Designing a minibinder against a Prevotellaceae peptidase M15A domain protein

The target is a peptidase M15A C-terminal domain-containing protein from Prevotellaceae. Its binding site is built largely from strands and neighboring loops, and mixes charged and histidine side chains with a hydrophobic patch near the end of the chain.

The target sequence is: MKNTHQAATAVAATYYDSVPNRRLSAHFSLREFVMSAAAVRHNLPNLPDADMERRLKALCDNVLEPLRRRFGRILITSGYRSPKVNALVGGVPTSQHVRGEAADLFIPSNEVGERMFAYIQANLPFDQLIFERNRKSGTRWLHVSYCEDRKCRHQAFRLEF

The starting design is a helical minibinder of 85 residues: MNKEKRQDVIDALGNLVDKEKEKEGLSDEQANRIFTAFLAILYPGPFKEEPSPENKAEAEKVIAEVEADPEEKAILERLLRLARE

All structures and binding outcomes here are computational predictions, not measurements. The binder's first helix runs from target Val89 and Asp104 toward Arg153 and Gln155, while its second meets the strand carrying target Phe157. Each round alters the template, meaning the best design so far.

Is D11Y bad news for binding? No, the prediction is about level with the starting design. In the first helix, binder Asp11 forms a salt bridge with target Arg153. Tyrosine keeps the backbone hydrogen bond to that arginine, lies against it and target Gln96, and hydrogen bonds to target Arg150. The new contacts may simply offset the lost charge pair, and the template stays.

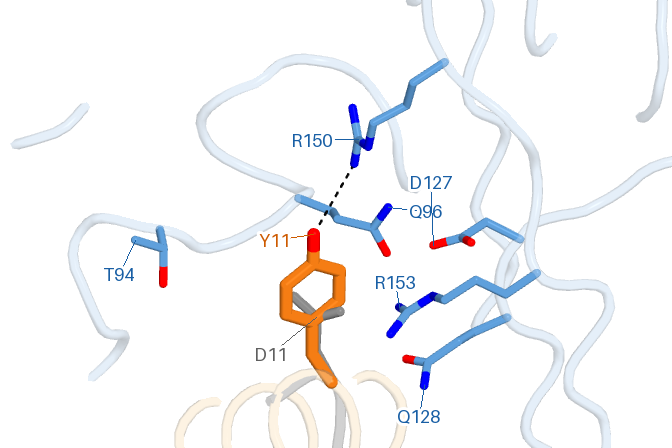
D11Y, with the old side chain gray, the new one orange, and target residues including Gln96, Arg150 and Arg153 blue. The close-ups each come from a single predicted structure, whose polar contacts are dashed; the text follows the consensus of the predictions, so the two can differ.

Is G14S a neutral change as far as binding goes? No, it is predicted to be highly detrimental. Binder Gly14, in the first helix, hydrogen bonds through its backbone to target Gln155, and the serine version yields no reliable model of the complex. So close an approach may leave no room for a side chain.

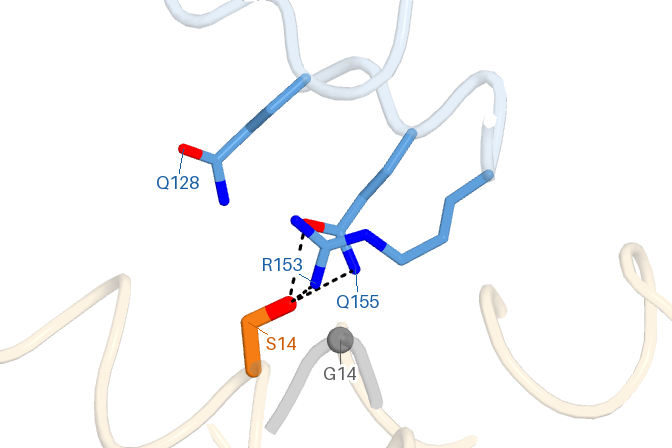
G14S beside target Gln128, Arg153 and Gln155.

Do K3L and D18A together strengthen or weaken the complex? They weaken it greatly in the model, with no dependable arrangement emerging. Binder Lys3 pairs with target Asp104 and rests on Trp141, while binder Asp18, farther along the first helix, touches target Arg153. Losing the salt bridge is a plausible cost, but either substitution could be responsible.

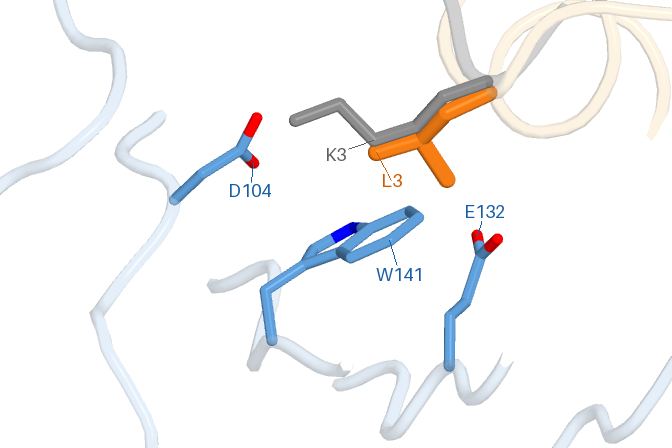
K3L near target Asp104, Glu132 and Trp141.

Does K5T spell trouble for binding? Yes, predicted binding suffers badly. Binder Lys5 lies against target Gly90, and with threonine the binder cannot be placed with confidence. That modest contact hardly explains so large a drop.

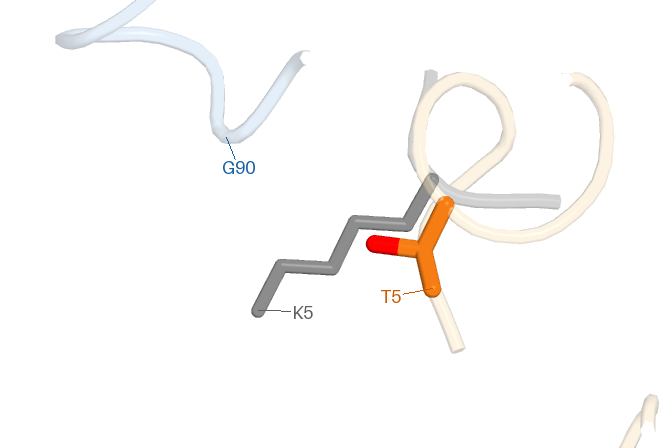
K5T next to target Gly90.

Is combining R6E with L39F neutral for binding? No, it is computed to be very harmful, and the docking becomes uncertain. Binder Arg6 makes a salt bridge to target Glu132 and leans on Leu159 and Phe161; binder Leu39, in the second helix, meets target Phe157. Glutamate would probably repel Glu132, though crowding by the larger phenylalanine could also contribute.

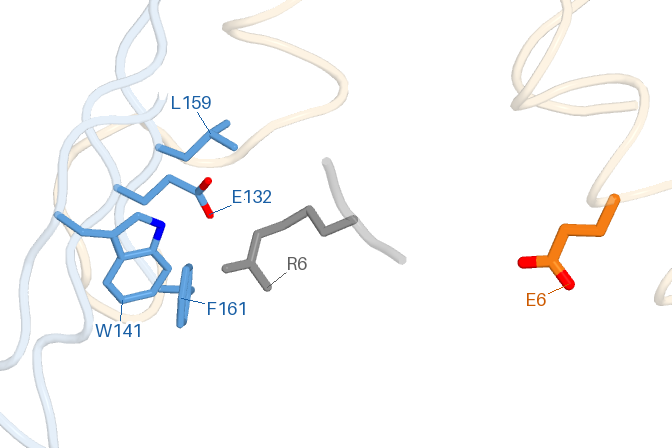
R6E overlaid on the earlier design's pose, with target Glu132, Trp141, Leu159 and Phe161.

Do K3H and N15Y tighten or loosen the complex? They are predicted to loosen it severely, leaving no trustworthy structure. Histidine is shorter than binder Lys3 and mostly uncharged, so it probably pairs poorly with target Asp104. Tyrosine meanwhile replaces binder Asn15, which hydrogen bonds to target Arg153, and the two effects cannot be separated.

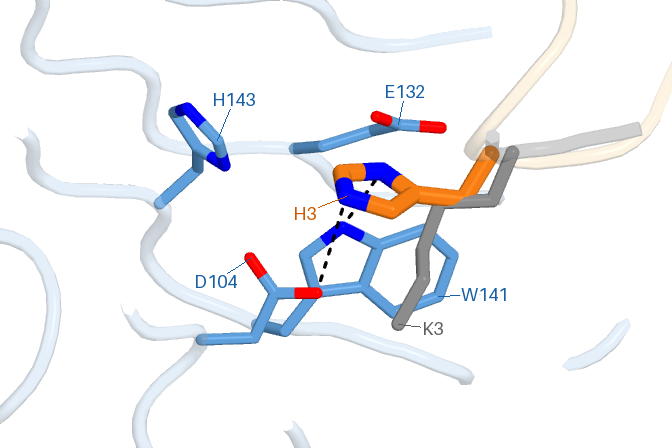
K3H among target Asp104, Glu132, Trp141 and His143.

Is K5L bad news for binding? Yes, computed binding falls steeply, and no clear placement shows what becomes of the contact with target Gly90. Leucine suits helices better than threonine, yet both fare badly, which suggests that the charge or reach of binder Lys5 matters.

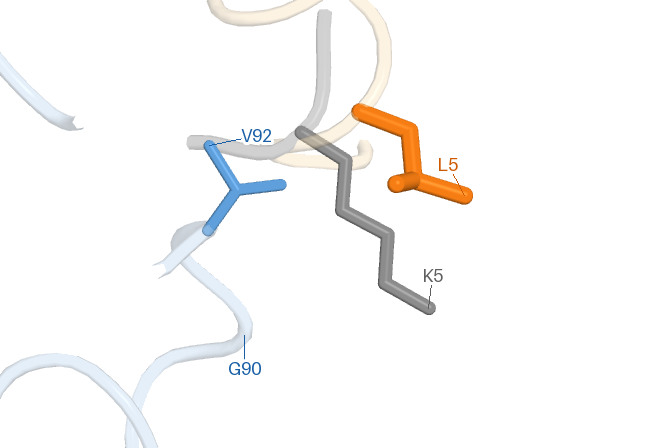
K5L laid onto the earlier design's pose, near target Gly90 and Val92.

Is F35L neutral as far as binding goes? Yes, it is predicted to be about neutral, and the template is unchanged. In the second helix, binder Phe35 sits against target Gln155 and Phe157, and leucine touches both too. A smaller hydrophobic side chain apparently serves in this setting.

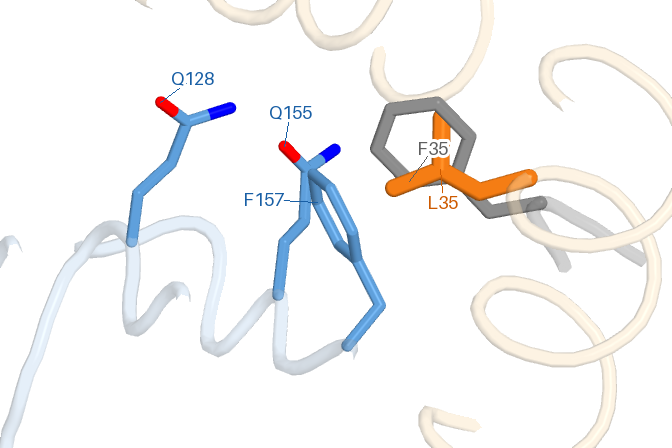
F35L beside target Gln128, Gln155 and Phe157.

Does I10N strengthen or weaken the complex? It weakens the modelled complex sharply, and no convincing fit remains. Binder Ile10 nestles against target Ile130 and Phe157 from the first helix. Asparagine would put a polar amide on this greasy patch, probably shedding water without adequate compensation.

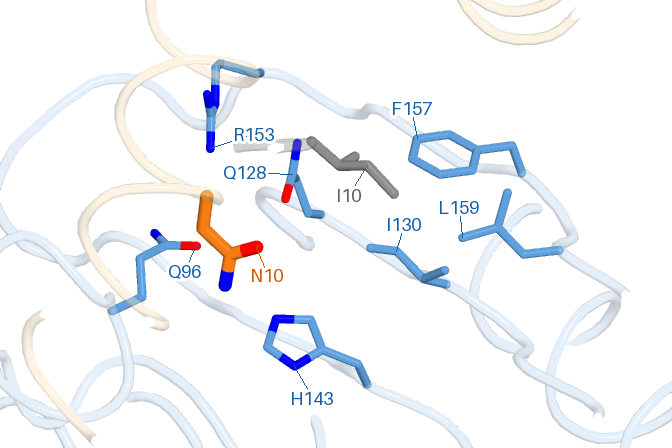
I10N overlaid on the earlier design's pose, with target residues including Ile130, His143 and Phe157.

Are D11W and F35N together bad news? Yes, expected binding suffers heavily, with the binder's position left unresolved. Tryptophan removes binder Asp11's charge pairing with target Arg153, and asparagine removes the binder ring lying on target Gln155 and Phe157. Too much bulk at the first position or polarity at the second could be the cause.

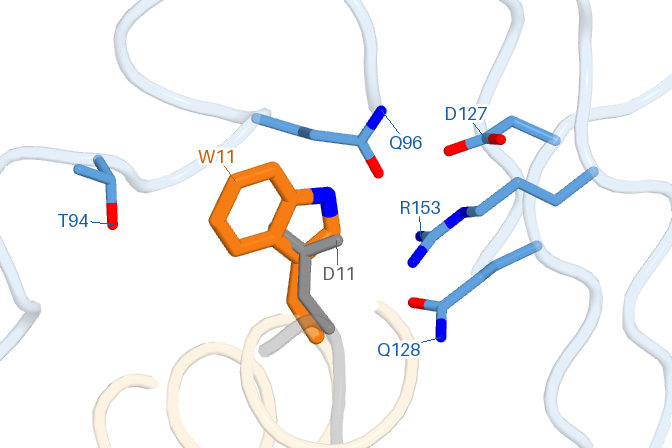
D11W near target Gln96, Asp127, Gln128 and Arg153.

Does D8R leave binding as it is? No, it is predicted to be strongly detrimental and gives no credible complex. Binder Asp8, in the first helix, touches target Val92 and hydrogen bonds to its backbone. A short carboxylate accepts such bonds well, whereas arginine is a long donor and probably cannot stand in.

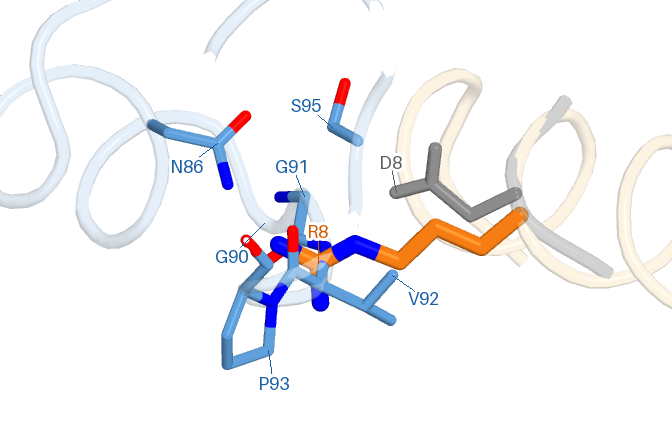
D8R laid onto the earlier design's pose, by target Gly91, Val92, Pro93 and Ser95.

Does E49Q make the complex stronger or weaker? Far weaker, according to the prediction, which settles on no reliable arrangement. Binder Glu49 sits in a loop against target Phe161. Glutamine is nearly the same size, so the lost charge may matter, but this contact does not show why.

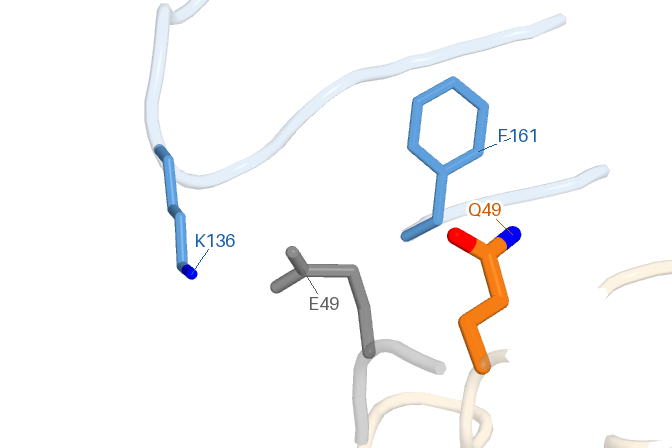
E49Q overlaid on the earlier design's pose, with target Lys136 and Phe161.

Is D11Y combined with N32Q bad news for binding? No, it is very good news: predicted binding rises greatly, and both substitutions enter the template. Binder Tyr11 again trades a salt bridge for packing against target Gln96 and Arg153. In the second helix, binder Asn32 hydrogen bonds to the backbone of target His154 and Ala156; glutamine keeps the Ala156 bond and shifts its packing from Gln155 to Ala156.

Nearby, binder Phe35 exchanges target Phe157 for Ala156, and binder Ile10 also loses touch with Phe157. Since D11Y alone is about neutral, the longer glutamine may help reseat the binder, but whether it needs the tyrosine is untested.

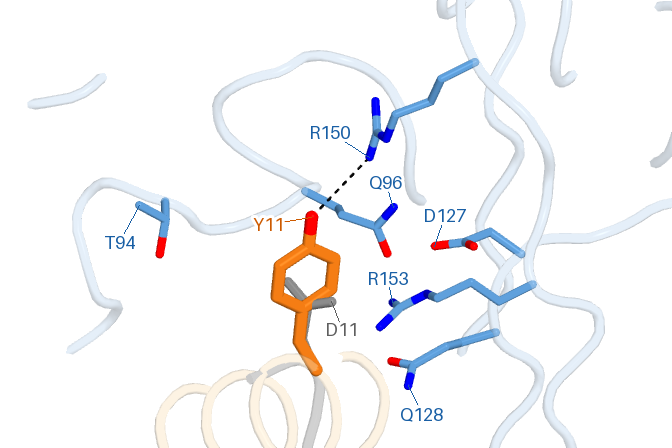
D11Y among target Thr94, Gln96, Arg150 and Arg153.

Is G14S neutral on this new template? No, it is again computed to be very damaging, with no secure placement. Binder Gly14 still makes its backbone hydrogen bond to target Gln155 in the template, so the result supports the idea of a tight fit.

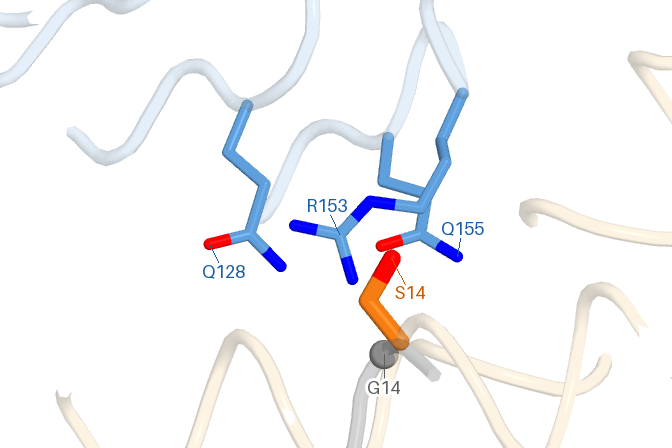
G14S laid onto the earlier design's pose, beside target Gln128, Arg153 and Gln155.

Do G14S and N55D together strengthen or weaken the complex? They weaken it drastically in the model, leaving its geometry in doubt. Binder Asn55, in the third helix, hydrogen bonds to the backbone of target Arg158 and touches Glu160, which might repel an aspartate. Yet G14S is harmful by itself, so little can be concluded about N55D.

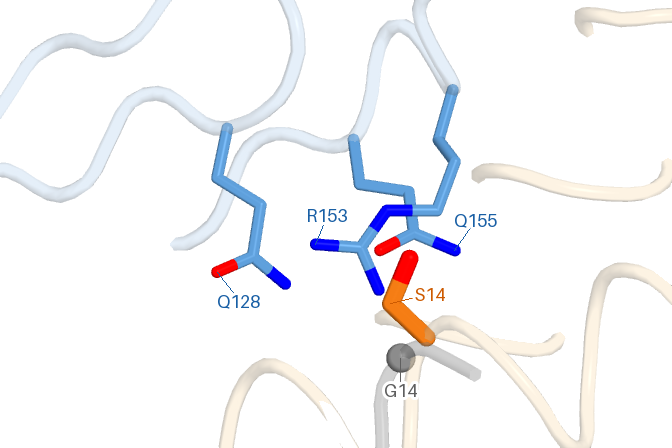
G14S overlaid on the earlier design's pose, facing target Gln128, Arg153 and Gln155.

Do Q32Y and F47M mean trouble? Yes, predicted binding drops a long way, and no dependable complex appears. Binder Gln32 hydrogen bonds to the backbone of target Ala156, and binder Phe47, late in the second helix, rests on target Leu159. A rigid tyrosine may miss that bond, or flexible methionine may cover the leucine less well.

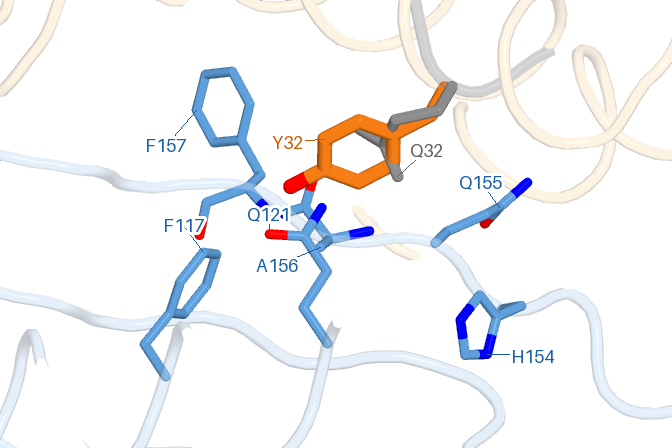
Q32Y laid onto the earlier design's pose, near target His154, Gln155, Ala156 and Phe157.

Is P46L a neutral change for binding? No, it is predicted to be highly beneficial, and it joins the template. Neither proline nor leucine at this position in the binder's second helix keeps a lasting contact with the target. Elsewhere, binder Ala40 now meets target Phe157, and binder Arg6 settles against target Glu132, to which binder Gln7 loses its hydrogen bond. Proline lacks the backbone hydrogen that helices use, so leucine may act indirectly by steadying or reshaping the helix.

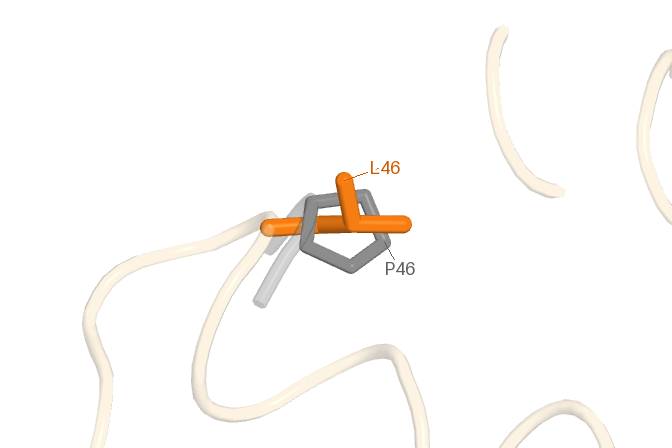
P46L, with no target residue close enough to be drawn.

Do Q7H and F35L strengthen or weaken the complex? They are predicted to weaken it greatly, so neither is kept. Binder Gln7 hydrogen bonds to target His97, Asp104 and His143. Histidine retains only the His143 bond among these, although it adds one to target Glu132 and touches Ile130 and Trp141. Binder Leu35 holds target Gln155 but loses Ala156, and binder Thr36, Ala40 and Tyr43 all part from target Phe157. The altered polar network is a reasonable suspect, but F35L is known to be about neutral only on the starting design.

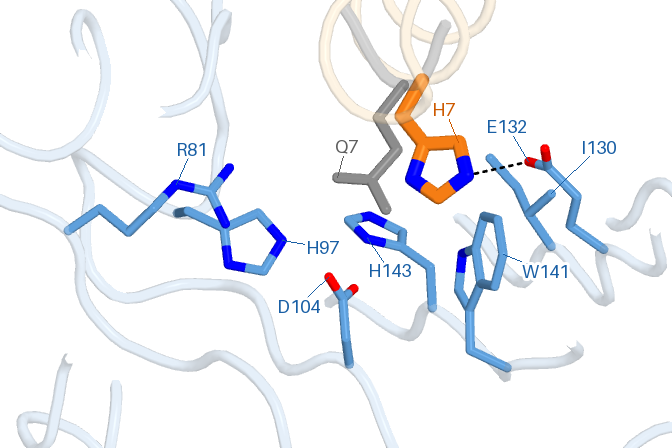
Q7H among target His97, Asp104, Ile130, Glu132, Trp141 and His143.

The best design overall carries D11Y, N32Q and P46L. It is predicted to bind far better than the start, and its interface is modelled with confidence.

Its sequence is: MNKEKRQDVIYALGNLVDKEKEKEGLSDEQAQRIFTAFLAILYPGLFKEEPSPENKAEAEKVIAEVEADPEEKAILERLLRLARE

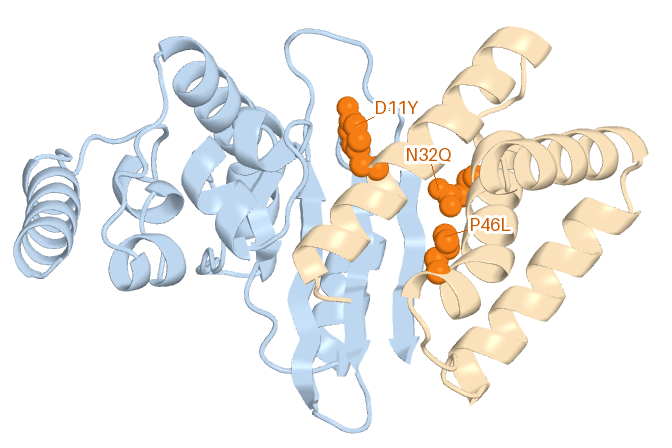
The whole final complex, with the target pale blue, the binder pale orange, and side chains that differ from the start as orange spheres.

What, then, does this target want? Along the binder's first helix, the predictions favor positive Lys3 and Arg6 facing target Asp104 and Glu132, Gln7 bonding to the target's histidines, and Asp8 at the backbone of target Val92. They also favor hydrophobic Ile10 on target Ile130 and tiny Gly14 beside target Gln155. Binder Tyr11, against target Arg153, does well in company with Gln32, which reaches the backbone of target Ala156. The binder's second helix covers target Phe157 and Leu159 with largely hydrophobic side chains such as Leu39, Tyr43 and Phe47, and fares better with leucine than proline at position 46.

The predictions argue against enlarging binder Gly14, making Ile10 polar, reversing the charge of Asp8, or removing the charge of Lys5 or Glu49. The case for keeping binder Lys3, Arg6 and Gln7 is less certain, resting on their modelled contacts and on paired substitutions.